The target is the sulfurtransferase complex subunit TusB from Oceanospirillales.

Target sequence: MTLHIIKSGQASAIQQIERIYQDDDQVLLIEDGCYLYTLAKKSFDKVAALSDHMKMRGLVAKADALGVEMLSFKEWALLTRSHPQSTTW

Starting minibinder: QSVEEILKKFSSKALPRMIKEILEILIEVFDEEEKKEFKKLFEEFKKSSDSSAPTLRRYIALIMRLAKQLHPGLADIIESMIRSFAPQQ

All structures and effects on binding described here are computed predictions, not measurements.

## Variant 1: V29E and I77L

The binder's Val29 rests against target Ala77, Leu78 and Arg81, and its Ile77 against target Trp76 and Ala77. The prediction for V29E with I77L is impaired binding. Glu29 trades Arg81 for a salt bridge with target Lys74, while Leu77 keeps the old partners. Burying a charge on a largely nonpolar patch may be costly, but either mutation could be responsible.

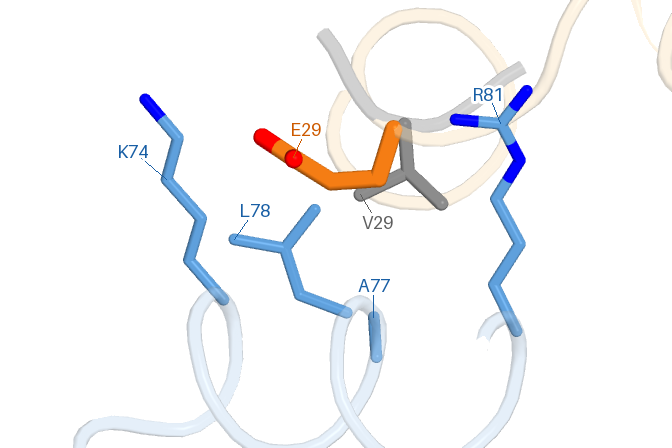
V29E with target Lys74, Ala77, Leu78 and Arg81, showing the old side chain in gray, the new in orange and target residues in blue. Each close-up shows one of several predicted models, with close polar atoms joined by dashes; the text counts only contacts that most of the models share.

## Variant 2: I77F

Binder Ile77 lies against target Trp76 and Ala77. When I77F alone is introduced into the starting design, predicted binding weakens. The ring also reaches target Phe73, but binder Phe85 loses that residue and binder Leu74 loses Ala77, suggesting that the extra bulk displaces neighbors.

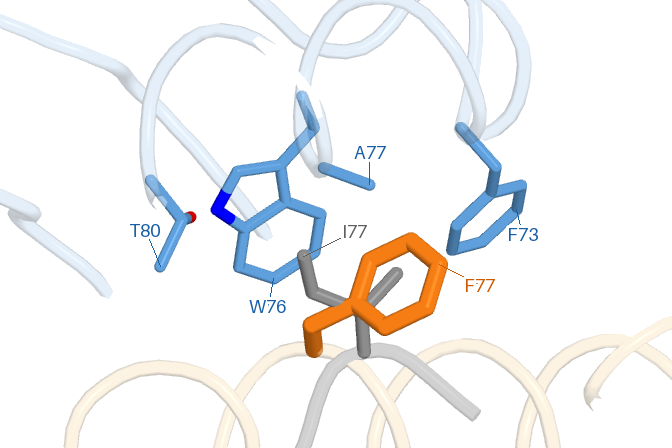
I77F with target Phe73, Trp76, Ala77 and Thr80.

## Variant 3: M81D

Binder Met81 leans on target Phe73. Once M81D is made, the binder is expected to grip far more loosely. The model cannot place it reliably on the target. A short, charged aspartate is probably a poor substitute for a flexible, nonpolar chain beside an aromatic ring.

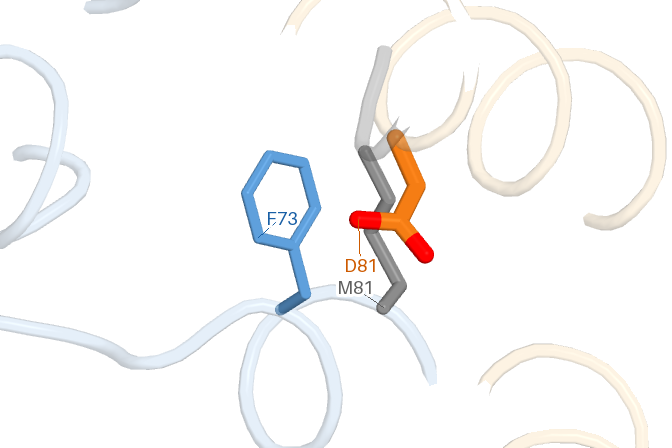
M81D with target Phe73.

## Variant 4: F30H and M81F

Binder Phe30 only grazes target Arg81, while Met81 contacts target Phe73. The model reports impaired binding for F30H with M81F. Both new residues keep the old contacts, but binder Phe85 loses Phe73. A rigid ring at 81 may crowd it out, although His30 could also contribute.

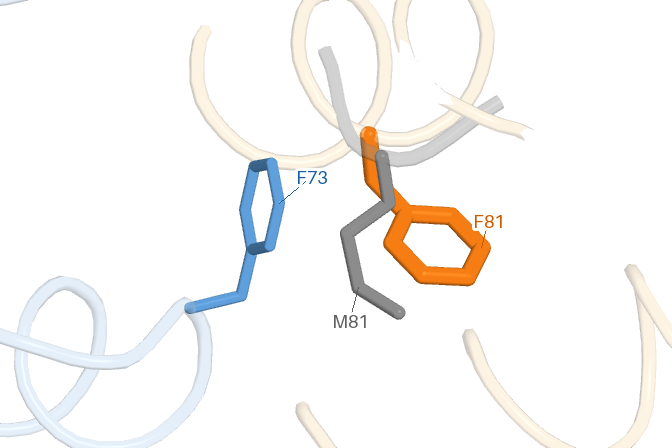
M81F with target Phe73.

## Variant 5: E28Y

Glu28, on the binder's second helix, touches target Lys74 without forming a salt bridge. With E28Y introduced, predicted binding improves, making this the best design so far. Tyr28 covers both Lys74 and Leu78 of the target, and binder Ile77 gains target Thr80. The broad ring likely suits the hydrocarbon stem of the lysine and the leucine beside it.

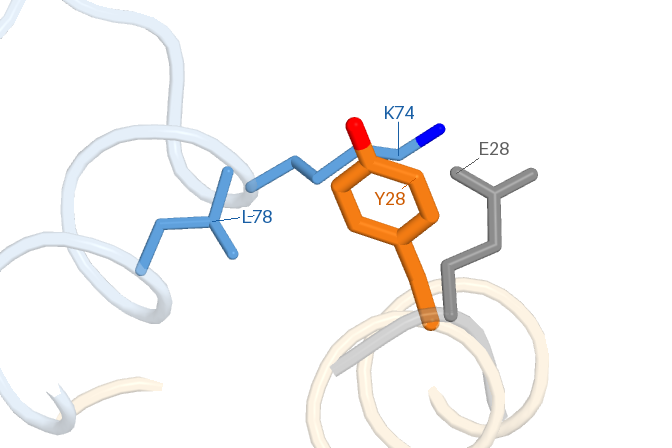
E28Y with target Lys74 and Leu78.

## Variant 6: F10L

Phe10 sits in a binder loop and makes no lasting target contact. Once F10L is made, the modelled grip is far looser than in the best design so far. Leu10 also stays clear of the target, yet binder Ile25 and Phe85 lose target Phe73, and binder Ser84 loses its hydrogen bond to target His53. Phe10 may support the fold that positions them.

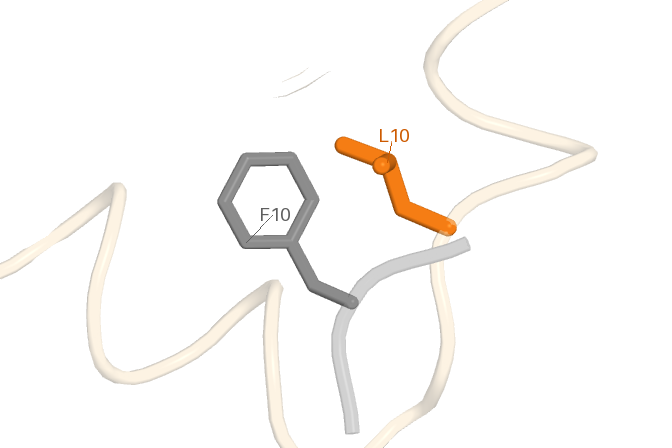
F10L, with no target residue near enough to draw.

## Variant 7: S80T

Ser80, on the binder's fifth helix, touches target Trp76. The prediction for S80T is improved binding, and the mutation joins E28Y in the best design so far. The threonine contacts both Trp76 and Phe73, its added methyl group plausibly filling space by the two rings. Elsewhere, binder Asp31 gains a salt bridge with target Arg81, while binder Ile25 loses Phe73.

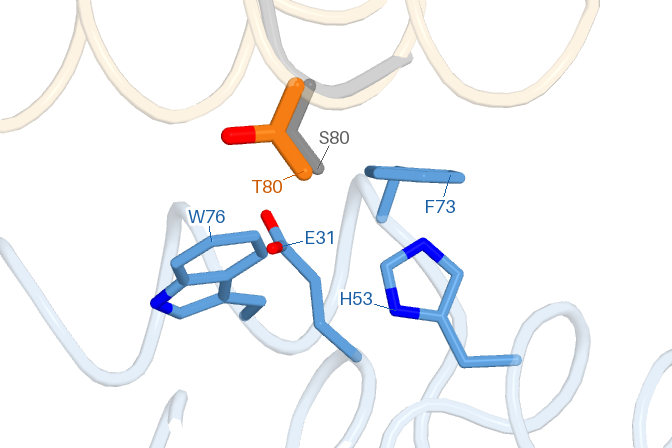
S80T with target Glu31, His53, Phe73 and Trp76.

## Variant 8: I22L and H71R

Binder Ile22 has no stable target contact, and the binder's loop residue His71 lies against target Arg81. When I22L and H71R are introduced, predicted binding weakens. Arg71 puts a positive charge near Arg81, whose salt bridges with binder Asp31 and Glu34 disappear. Repulsion is a likely cause, though Leu22, still off the interface, is not tested separately.

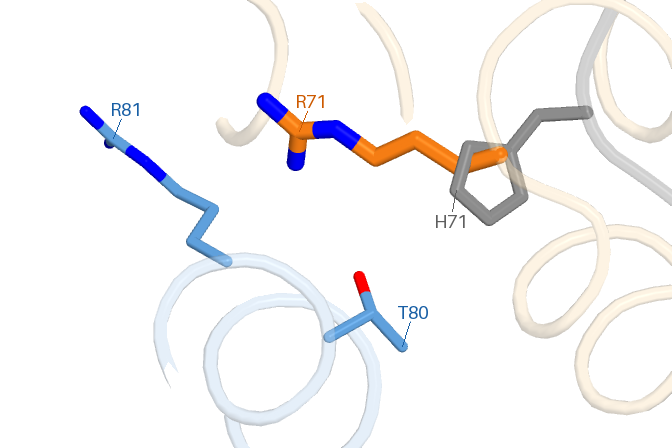
H71R with target Thr80 and Arg81.

## Variant 9: E34K and I77V

Binder Glu34 forms a salt bridge with target Arg81, and Ile77 touches target Trp76, Ala77 and Thr80. Once E34K and I77V are made, the binder is expected to hold less tightly. Lys34 finds no partner, binder Asp31 also loses its bridge to Arg81, and the shorter Val77 no longer reaches Thr80. Both charge reversal and reduced packing could matter.

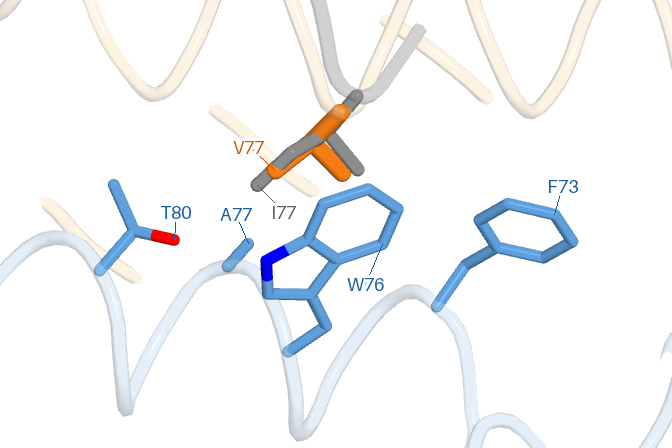
I77V with target Phe73, Trp76, Ala77 and Thr80.

## Variant 10: E24D and I77F

Binder Glu24 pairs with target Lys74 in a salt bridge, while Ile77 meets target Trp76, Ala77 and Thr80. The model reports greatly impaired binding for E24D with I77F. Asp24, one methylene shorter, loses the bridge. Phe77 swaps Thr80 for target Phe73, and binder Leu74 again loses Ala77. I77F was unfavorable alone in the starting design, and the broken bridge may compound this.

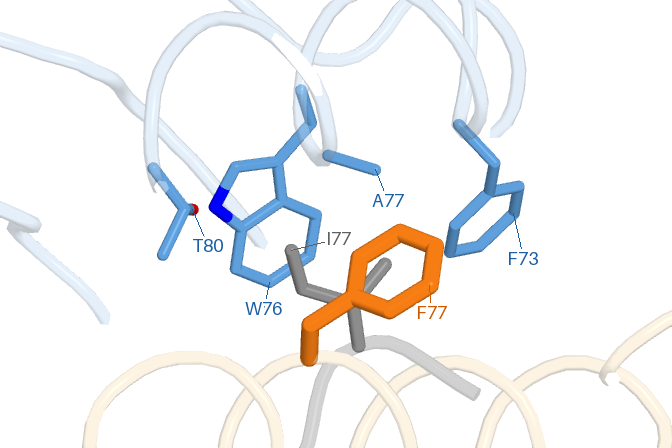
I77F with target Phe73, Trp76, Ala77 and Thr80.

## Variant 11: E34M

Glu34, on the binder's third helix, offers its carboxylate to target Arg81. When E34M is introduced, predicted binding weakens. Met34 makes no persistent target contact, and binder Asp31 and His71 also let go of Arg81. Methionine is similar in length but uncharged, which suggests that the charge is what counts.

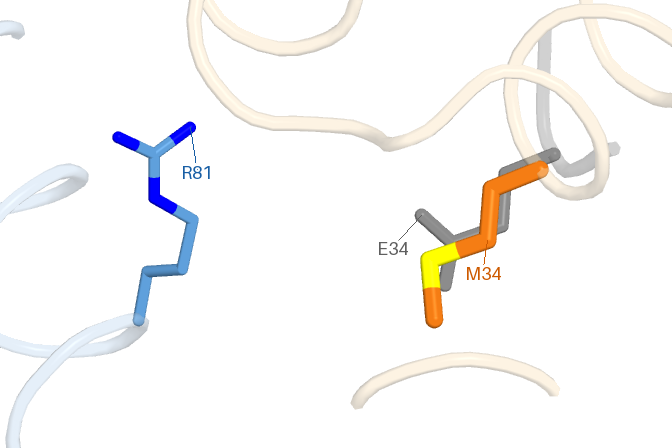
E34M with target Arg81.

## Variant 12: L74W and S84T

Binder Leu74 contacts target Ala77, Thr80 and Arg81, and Ser84 hydrogen-bonds to target His53. Once L74W and S84T are made, the modelled grip tightens, and both are carried into the best design so far. Trp74 gives up Ala77 but lies against Thr80 and Arg81, where an indole could suit the arginine's flat, charged end. Thr84 keeps the hydrogen bond and adds packing with target His53 and Phe73. Binder His71 shifts from Arg81 to target Thr80 and the backbone of Pro84. Neither mutation can be credited alone.

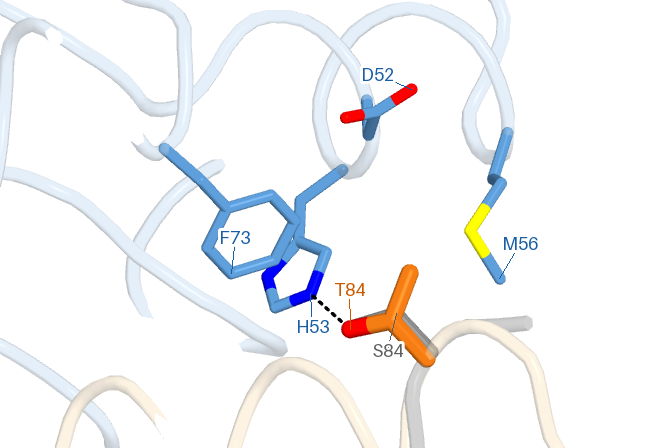
S84T with target Asp52, His53, Met56 and Phe73.

## Variant 13: D76R

Binder Asp76 just brushes target Trp76. The prediction for D76R is essentially unaltered binding, so it is not kept. The arginine lies along the tryptophan and hydrogen-bonds to target Thr88. These peripheral contacts may only repay the cost of immobilizing a long, well-hydrated side chain.

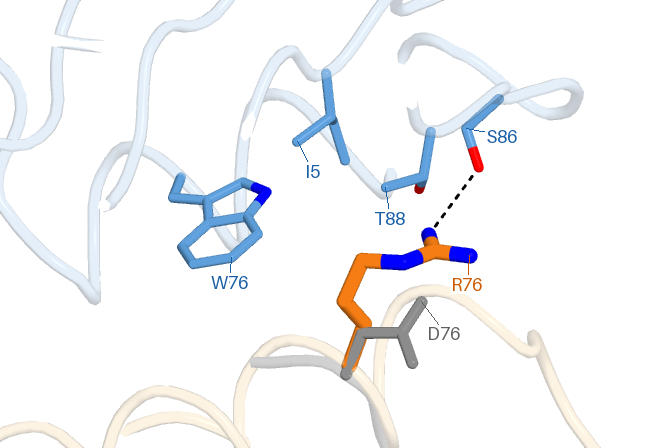
D76R with target Ile5, Trp76, Ser86 and Thr88.

## Variant 14: V29Y

Binder Val29 nestles against target Ala77 and Leu78, with a backbone hydrogen bond to Arg81. When V29Y is introduced, predicted binding weakens sharply. Tyr29 keeps these contacts and adds target Lys74, but binder Tyr28 loses Leu78. The site seems to need a compact residue, consistent with the earlier Glu29 variant.

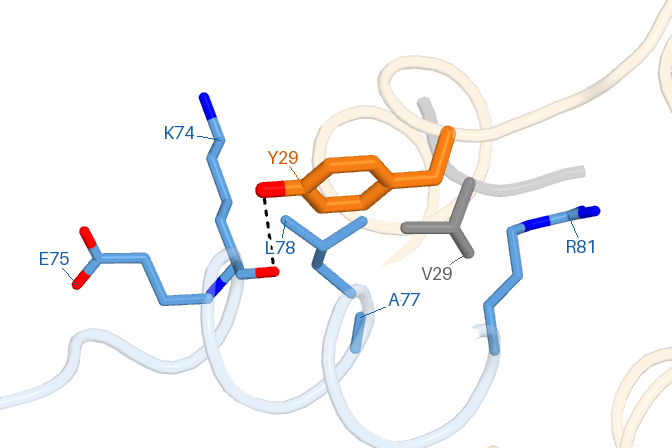
V29Y with target Lys74, Glu75, Ala77, Leu78 and Arg81.

## Variant 15: E34W

Binder Glu34 still holds its salt bridge with target Arg81. Once E34W is made, a looser grip is expected. Trp34 does not settle on the target, and binder Trp74 loses Arg81 while gaining a hydrogen bond to target Thr80. As with lysine and methionine, the missing negative charge is the likely cause.

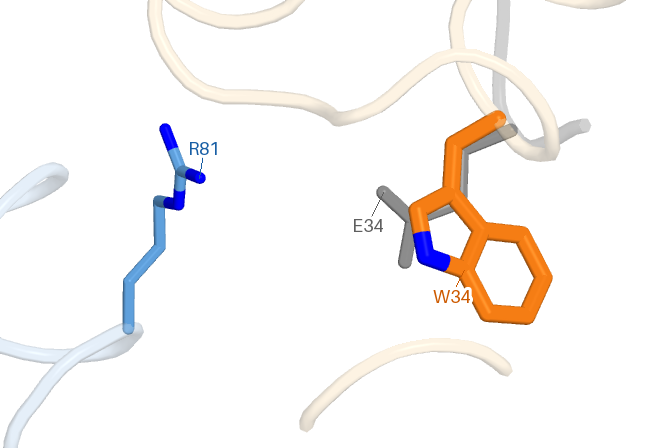
E34W with target Arg81.

## Variant 16: F42V

Phe42, on the binder's third helix, lies away from the interface. The model reports about the same binding for F42V, which is not kept. Val42 makes no target contact either, and only binder His71's hydrogen bond to the target's Pro84 backbone is lost. The interface apparently depends little on this ring.

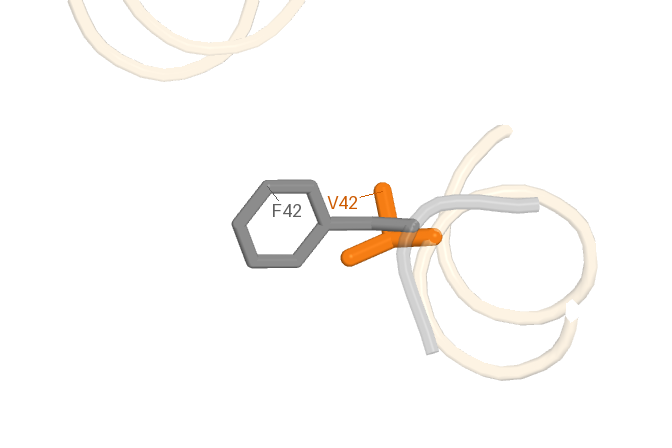
F42V, with no target residue within drawing range.

## Variant 17: S52L and G73Q

The binder's loop residue Ser52 has no regular target contact, and its Gly73 skims target Thr80. When S52L and G73Q are introduced, predicted binding falls steeply. Leu52 remains clear of the target, while Gln73 meets Thr80 and hydrogen-bonds to target Ser86 and the backbone of His83 and Pro84. However, binder Ile25 loses target Phe73 and Lys74, Tyr28 loses target Leu78, and binder Glu21 nears the like-charged target Asp52. The binder seems to shift off its nonpolar contacts, and either mutation could be the cause.

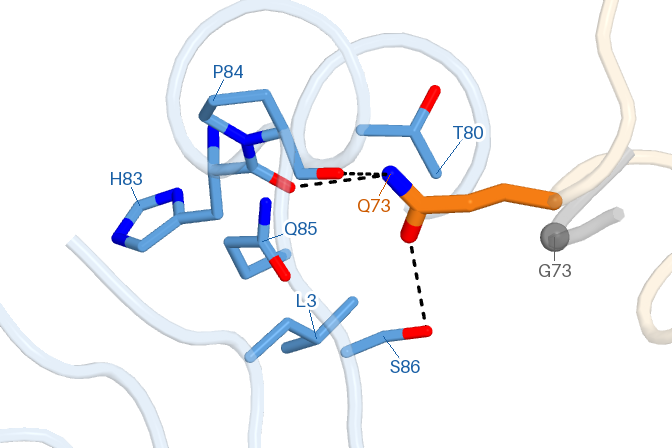
G73Q with target Leu3, Thr80, His83, Pro84, Gln85 and Ser86.

## Variant 18: L23G

Leu23, on the binder's second helix, does not engage the target. Once L23G is made, the modelled grip is about as tight as before, and the mutation is not kept. Gly23 also makes no contact. Binder Trp74 gains a hydrogen bond to the target's Ala77 backbone and His71 loses its bond to Pro84, possibly an even trade.

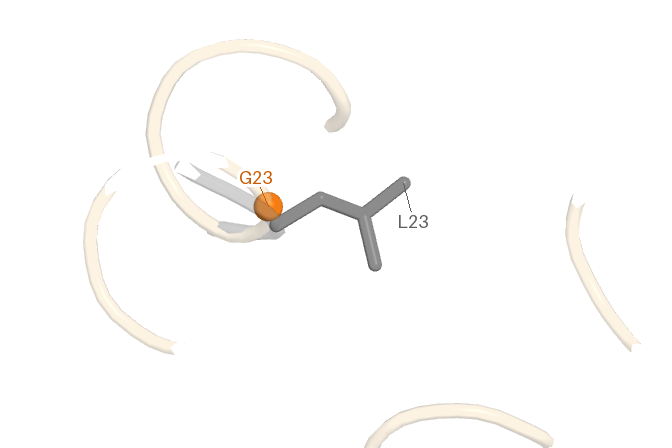
L23G, with no target residue close enough to show.

## The final design

The overall best is variant 12, carrying E28Y, L74W, S80T and S84T. It is predicted to bind far better than the starting design, with a confidently modelled interface.

Final sequence: QSVEEILKKFSSKALPRMIKEILEILIYVFDEEEKKEFKKLFEEFKKSSDSSAPTLRRYIALIMRLAKQLHPGWADIIETMIRTFAPQQ

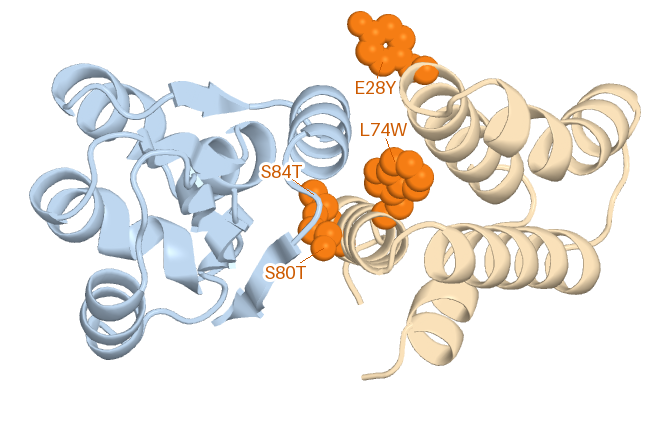
The final complex, with the target pale blue, the binder pale orange and side chains that differ from the start as orange spheres.

## What this target wants

The predictions favor close, mostly nonpolar coverage of the target helix running from Phe73 to Arg81. Binder Ile25, Met81 and Phe85 gather around target Phe73, joined by threonines at 80 and 84, which also reach target Trp76 and His53 respectively. Compact, branched residues suit binder positions 29 and 77, beside target Ala77. Large rings fit at 28, over target Lys74 and Leu78, and at 74, by target Thr80 and Arg81, although Trp74 was tested only with Thr84. Target Arg81 is best served by a negative charge at binder position 34.

The predictions disfavor aromatic bulk at binder positions 29 and 77, aspartate at 81, loss of the acid at 34 and probably a positive charge at 71. Binder Phe10 is worth keeping despite its distance from the target, and added hydrogen bonds at the rim appear not to make up for disturbed central packing.